Student: The target is a rhodanese-related sulfurtransferase from Burkholderiaceae: MIDSLTALQRWYESRCDGVWEHAHGIEVVTLDNPGWKVKLDGATSGKVIDLSIERNESDWISVRATSAEFTGYGGPGNLQELLLLAVEWIDWRATNDEGQSDR

The starting design is a 75-residue minibinder: RPLRPMELPPEARLMEKYSDELLAKATFFRTLDGYTFYYGEHKGERMALALDENGNLYVMRRVVMYRLIAEWQNQ

The two are predicted to dock like this:
């Protein structure tokens, strides 16, 4: 598995076409919680995710993703975990229980 | 530009009744946009509590509170 930074960079580069990047992209910011926000948008086939985990006051993950948009929040130590989930979202492939594209 | 008012999500459930002991045992966390948030315990589970200006008390999982705060402040 390539690292998350490389995977996200390749995805962004592959999406840029002179139009898409004016309205879409990747956002990574810090939060007043404290914590991190990771947002990706402008996809068509991302994995649907509804994940909420609290391990303690500084270690928590809340991700909601549609096929088009990934929005993840987490505690101050959860950046890498959020990026790994974002990579899973961009790498999603149709399965039998997800309705394969040739059906 | 002013933030939109905080709106509690459906995962935050209004408590129809609660004892004074519940809040007395809770730990203050933050006051934001007319809500006072606490760390508490409800039915044996670690939870977050939110008290509004009218005295209504809401209970939610703590991750729900963290997401609510994150979404509100990053709007």
């Amino acid at each position: 598995m390539i690292d998350s930074l490389t995977a996200l960079q390749r995805w962004y580069e592959s999406r840029c076409d002179g139009v898409w990047e004016h309205a879409h992209g990747i956002e990574v910011v810090t939060l007043d919680n404290p914590g991190w926000k990771v947002k990706l948008d402008g996809a068509t086939s991302g994995k649907v995710i509804d994940l909420s985990i609290e391990r303690n006051e500084s270690d928590w993950i809340s991700v909601r993703a549609t096929s088009a948009e990934f929005t993840g929040y987490g505690g101050p130590g959860n950046l890498q975990e959020l990026l790994l989930l974002a990579v899973e979202w961009i790498d999603w492939r149709a399965t039998n229980d997800e309705g394969q594209s040739d059906r | 530009r002013p933030l939109r008012p905080m709106e509690l999500p459906p995962e935050a459930r209004l408590m129809e009744k609660y004892s004074d002991e519940l809040l007395a045992k809770a730990t203050f966390f933050r006051t934001l946009d007319g809500y006072t948030f606490y760390y508490g315990e409800h039915k044996g589970e670690r939870m977050a509590l939110a008290l509004d200006e009218n005295g209504n008390l809401y209970v939610m999982r703590r991750v729900v509170m963290y997401r609510l705060i994150a979404e509100w402040q990053n709007q």

Where do they meet?

Tutor: The structures and binding outcomes here are all computed, not measured. The site spans target strands carrying Lys37, Ser52, Glu54, Trp60, Ser62, Arg64 and Tyr73, and loops carrying Asp32, Asn33 and Glu57. The binder's second helix supplies most contacts, supported by salt bridges from its strands and a loop.

Student: What does binder arginine 62 to methionine do?

Tutor: Predicted binding is essentially unchanged, so the start remains the running best. This second-helix residue gives up its salt bridge to target Glu57, but packs against Glu54 and Glu57 and gains a backbone hydrogen bond to Glu54. Binder Arg46 switches its salt bridge from Glu54 to Glu57, which may compensate.

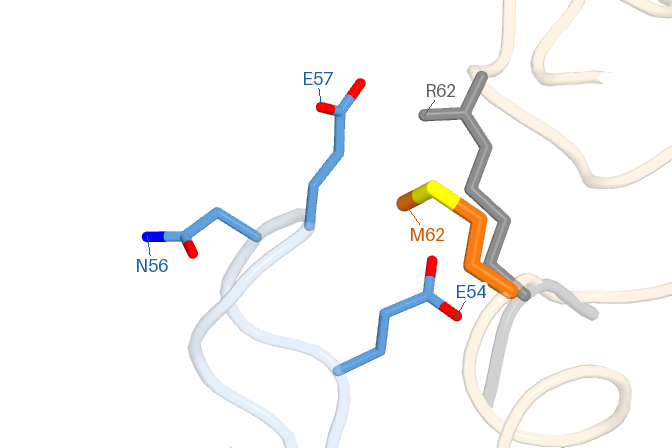
Arginine 62 to methionine, with the old side chain gray, the new one orange, and target Glu54, Asn56 and Glu57 blue. Throughout, dashed lines are the polar contacts of just the one model drawn; the text follows the consensus of the predictions, so the two can differ.

Student: And tyrosine 66 to glutamine, in the same helix?

Tutor: Computed binding goes up, and Gln66 is carried forward. Both residues lie against target Trp60 and make a backbone hydrogen bond to Asn33. Glutamine's amide adds a side-chain hydrogen bond to Asn33, the likely source of the gain.

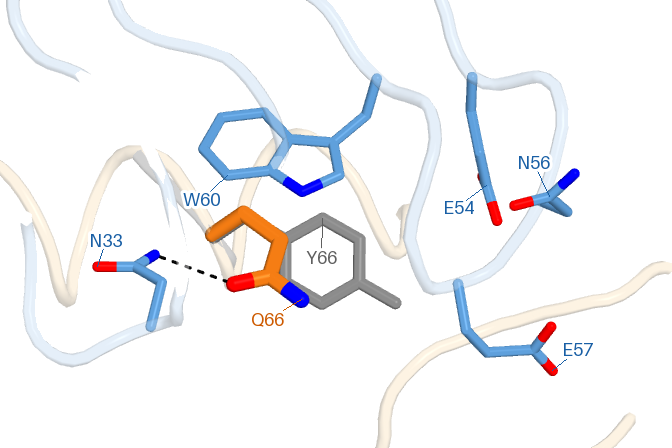
Tyrosine 66 to glutamine, with target Asn33, Glu57 and Trp60.

Student: What about valine 63 to arginine?

Tutor: Predicted binding is greatly reduced. In the running best, Val63 on the second helix rests against target Trp60; with arginine, no reliable bound arrangement emerges. A long, charged side chain probably fits poorly where a small hydrophobic one sits.

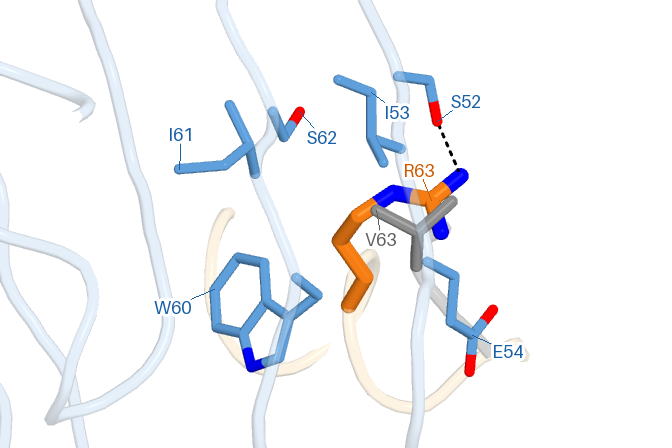
Valine 63 to arginine, with target Ser52, Ile53 and Trp60.

Student: And valine 63 to tryptophan?

Tutor: Computed binding goes down sharply, so Val63 stays. Again the binder cannot be placed with confidence. Since tryptophan is hydrophobic too, the two rounds suggest limited room beside target Trp60.

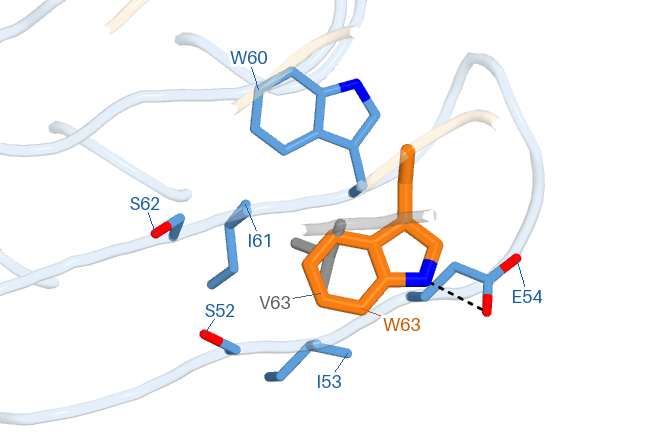
Valine 63 to tryptophan, with target Ser52, Ile53 and Trp60.

Student: How does glutamine 66 to serine fare?

Tutor: It is expected to reduce affinity. Serine keeps the backbone bond to target Asn33 and the contact with Trp60, but loses the side-chain hydrogen bond. Although polar, it is probably too short to reach.

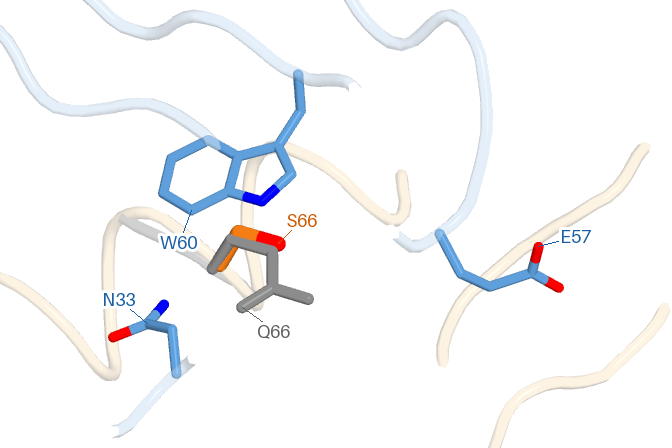
Glutamine 66 to serine, with target Asn33, Glu57 and Trp60.

Student: What about alanine 70 to phenylalanine, a turn further along?

Tutor: Predicted binding is much reduced. Alanine's methyl group sits against target Tyr73, whereas phenylalanine leaves no dependable model of the complex. The helix may lie too close to admit a ring.

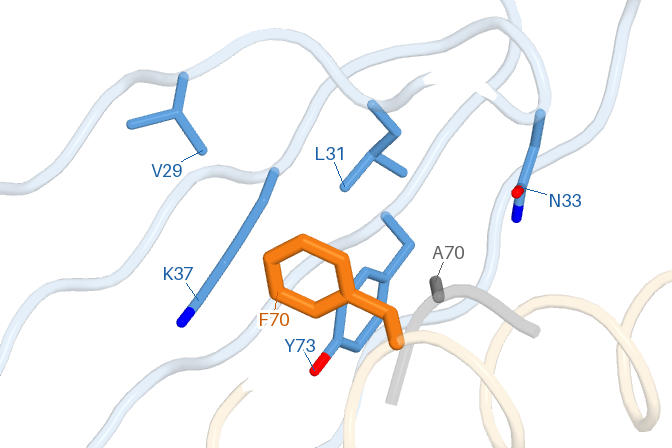
Alanine 70 to phenylalanine, with target Leu31, Lys37 and Tyr73.

Student: And glutamine 66 to glycine?

Tutor: Computed binding goes down, and Gln66 stays. The backbone bond to target Asn33 survives, but the side-chain bond and the packing against Trp60 disappear. Glycine also tends to destabilize helices, which could contribute.

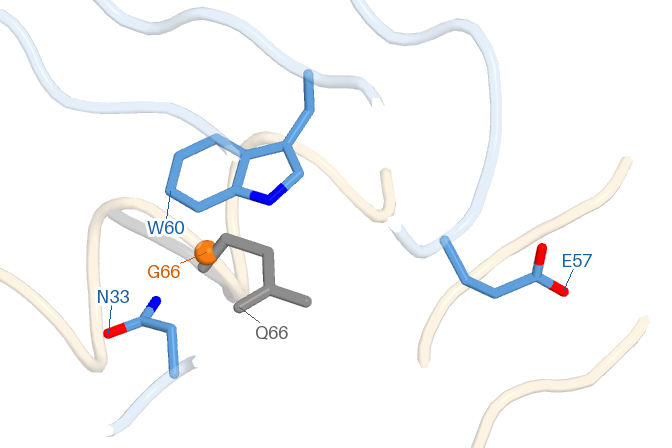
Glutamine 66 to glycine, with target Asn33, Glu57 and Trp60.

Student: What happens with arginine 30 to histidine and arginine 67 to tyrosine together?

Tutor: The pair is expected to reduce affinity greatly, and neither is kept. On the binder's first strand, His30 hydrogen-bonds to target Asp32 but lacks arginine's salt bridge. On the second helix, Tyr67 lies against target Ser62, Arg64 and Tyr73. It removes a positive charge near Arg64, but also arginine's hydrogen bonds to Ser52 and Ser62. Binder Glu11 loses its salt bridge to Arg64, while binder Glu71 gains a hydrogen bond to Tyr73. The lost polar contacts may dominate, but neither substitution can be singled out.

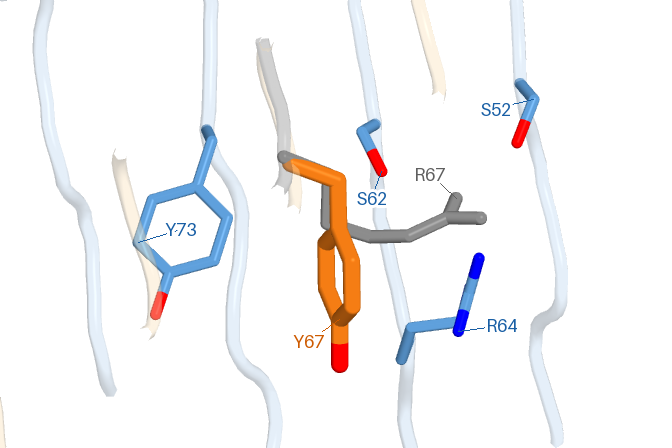
Arginine 67 to tyrosine, with target Ser52, Ser62, Arg64 and Tyr73.

Student: What about tyrosine 39 to phenylalanine, on the binder's second strand?

Tutor: Predicted binding is improved, and Phe39 joins the running best. Either ring rests against target Glu57, so the hydroxyl appears dispensable. Binder Arg67 picks up contact with target Tyr73, but the contacts do not clearly explain the gain.

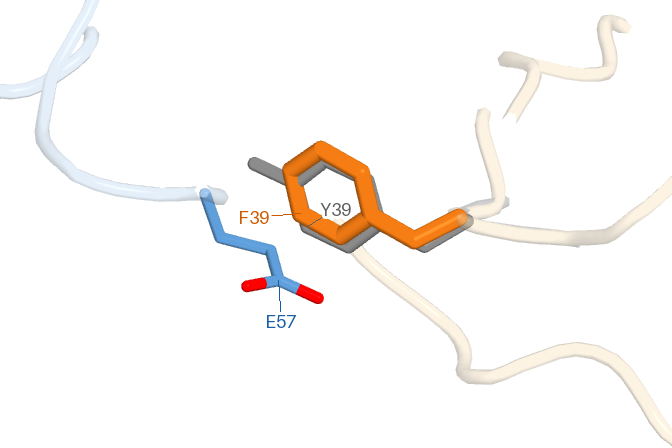
Tyrosine 39 to phenylalanine, with target Glu57.

Student: And arginine 62 to leucine?

Tutor: Computed binding holds about level, so leucine is not adopted. Like methionine, it trades the salt bridge to target Glu57 for packing there and a backbone bond to Glu54. Binder Arg61 replaces binder Arg46 as Glu54's salt-bridge partner, and the exchanges seem to cancel.

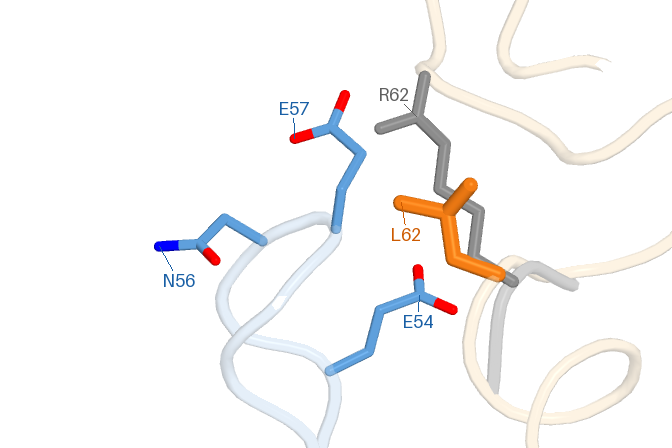
Arginine 62 to leucine, with target Glu54, Asn56 and Glu57.

Student: What does alanine 70 to phenylalanine do with Phe39 present?

Tutor: Computed binding again goes down steeply. Alanine's fit against target Tyr73 gives way to an uncertain placement of the binder, reinforcing the inference that space is tight. Ala70 stays.

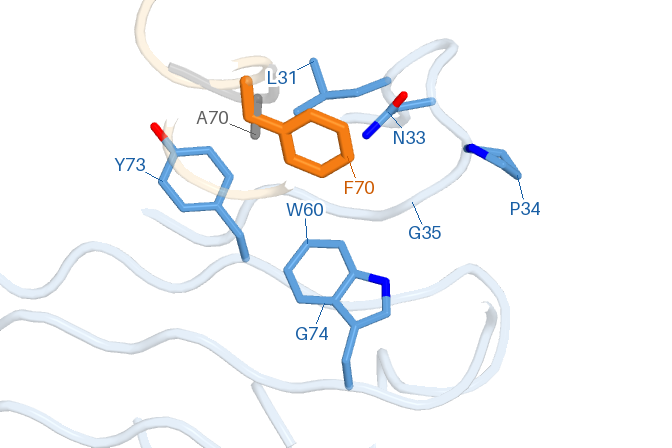
Alanine 70 to phenylalanine, with target Asn33, Trp60 and Tyr73.

Student: How about proline 2 to leucine?

Tutor: This is expected to enhance affinity, and Leu2 is kept. Neither residue, in a loop at the binder's beginning, touches the target consistently, so the contacts offer no explanation.

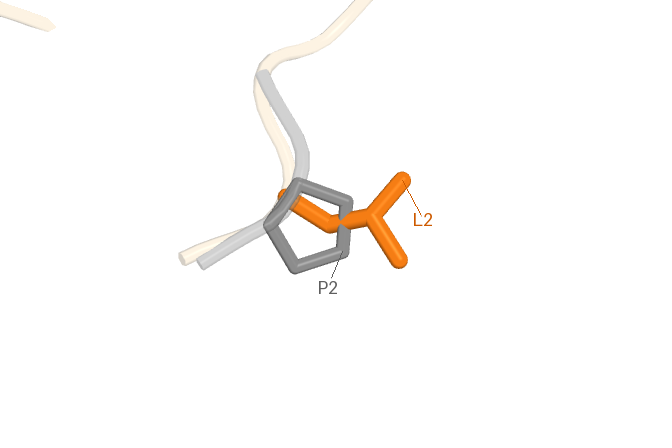
Proline 2 to leucine, with no target residue near enough to draw.

Student: And arginine 62 to methionine on this background?

Tutor: Predicted binding is about unchanged, and the running best keeps arginine. Methionine lies along target Glu54, Asn56 and Glu57, and both it and binder Val63 gain backbone bonds to Glu54. Losing the salt bridges from binder Arg62 and Arg46 plausibly offsets that.

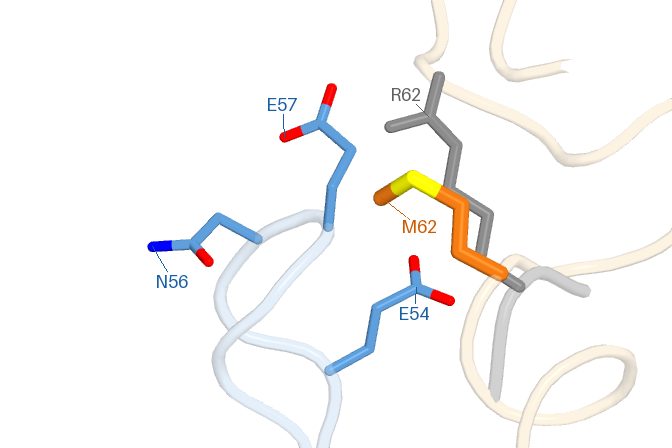
Arginine 62 to methionine, with target Glu54, Asn56 and Glu57.

Student: What about glutamine 66 to leucine?

Tutor: Predicted binding is strongly reduced. Leucine retains the contact with target Trp60 and the backbone bond to Asn33, but its side chain cannot hydrogen-bond. Binder Ile69 also loses its packing against Asn33, and binder Gln73 its hydrogen bond there, suggesting that Gln66 helps organize this patch.

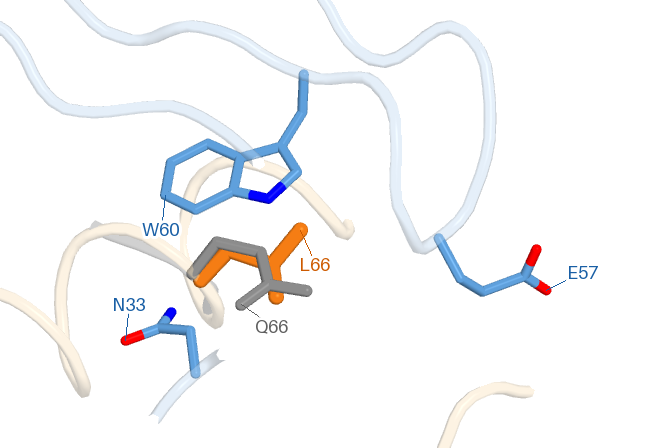
Glutamine 66 to leucine, with target Asn33, Glu57 and Trp60.

Student: And arginine 62 to methionine together with asparagine 74 to valine?

Tutor: Computed binding goes up, and both are carried forward. Met62 makes the same trade as before, and binder Arg61 gains a salt bridge to target Glu54. Near the helix's end, Val74 touches target Lys37 as asparagine does, perhaps suiting lysine's hydrocarbon stem better. Since Met62 alone is neutral on this background, the gain points to Val74, by itself or in combination.

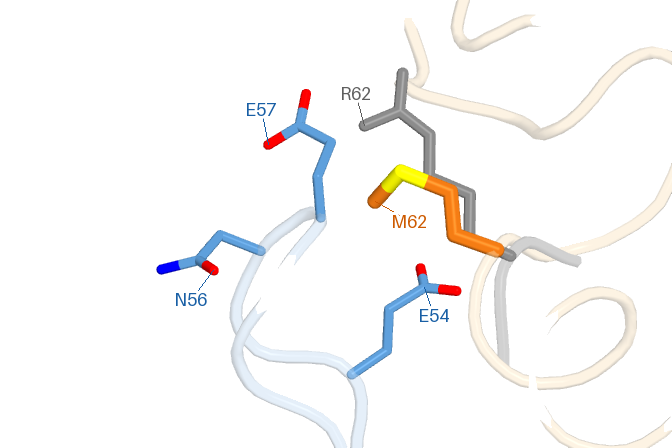
Arginine 62 to methionine, with target Glu54, Asn56 and Glu57.

Student: How does glutamine 66 to valine fare?

Tutor: It is expected to reduce affinity substantially. Gln66 now hydrogen-bonds to both target Asn33 and the backbone of Glu57. Valine loses those side-chain bonds, keeping its backbone bond and Trp60 contact. Binder Met62 also loses its packing against Glu57, and binder Val63 against Trp60. As with leucine, hydrophobic contact seems unable to replace the amide.

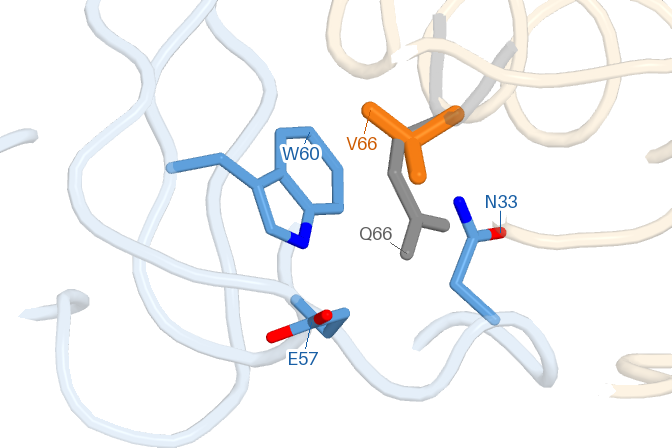
Glutamine 66 to valine, with target Asn33, Glu57 and Trp60.

Student: What about isoleucine 69 to glutamine, also in the second helix?

Tutor: Computed binding goes down a long way, so Ile69 stays. Isoleucine sits against target Asn33, whereas glutamine only grazes it. Even a polar target residue can apparently benefit from a nonpolar partner of suitable shape.

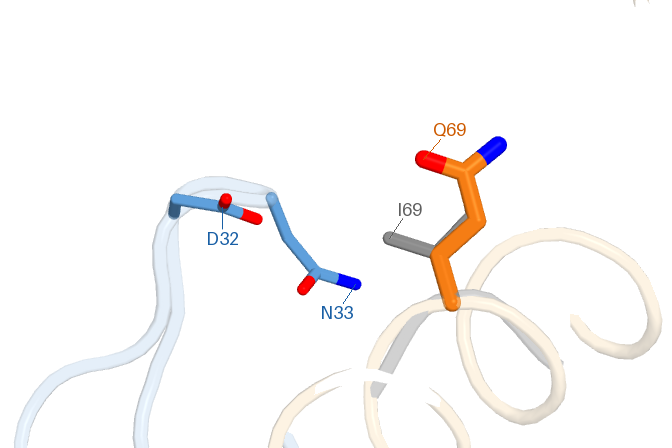
Isoleucine 69 to glutamine, with target Asp32 and Asn33.

Student: And arginine 30 to tyrosine?

Tutor: Predicted binding is reduced, and Arg30 stays. Arginine forms a salt bridge with target Asp32 and hydrogen-bonds to its backbone. Tyrosine touches and hydrogen-bonds to Asp32 but offers no positive charge, the likely shortfall. Binder Gln73 also exchanges a hydrogen bond to Asp32 for packing.

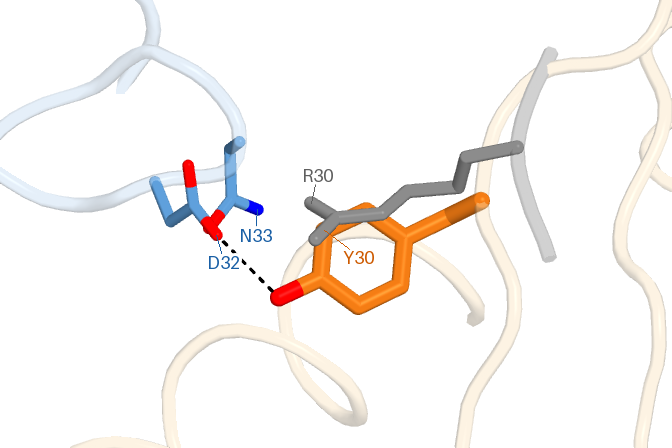
Arginine 30 to tyrosine, with target Asp32 and Asn33.

Student: Which design is best overall?

Tutor: The one carrying Leu2, Phe39, Met62, Gln66 and Val74. Its predicted binding is greatly improved over the start, and its interface is modelled with confidence.

Its sequence is: RLLRPMELPPEARLMEKYSDELLAKATFFRTLDGYTFYFGEHKGERMALALDENGNLYVMRMVVMQRLIAEWQVQ

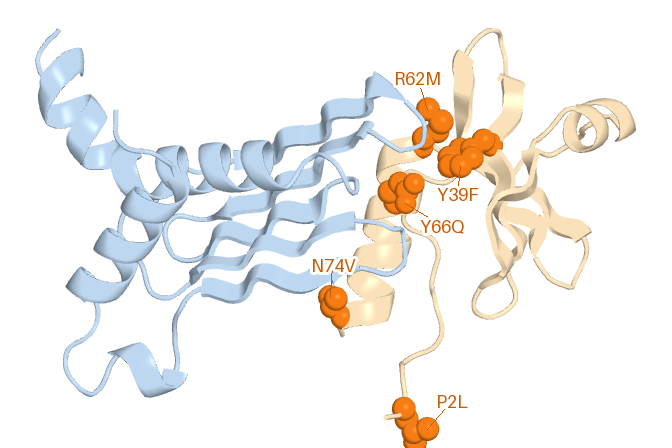
The final complex, with the target pale blue, the binder pale orange and side chains that differ from the start as orange spheres.

Student: So what does this target want from a binder?

Tutor: The predictions favor a closely fitting helix with compact side chains at binder positions 63 and 70, valine against target Trp60 and alanine against target Tyr73. They favor glutamine at 66, whose amide reaches target Asn33, and isoleucine at 69 packed against that same residue. Outside the helix, they prefer arginine at 30, opposite target Asp32.

Binder position 62 tolerates arginine, methionine or leucine, and valine at 74 is favored alongside Met62. Phe39 and Leu2 help computed binding for unclear reasons. Keeping Arg67 is prudent, though its replacement appears only in a pair.

The predictions argue against bulk at 63 or 70, against short, nonpolar or aromatic replacements for Gln66, against glutamine at 69, and against removing the positive charge at 30.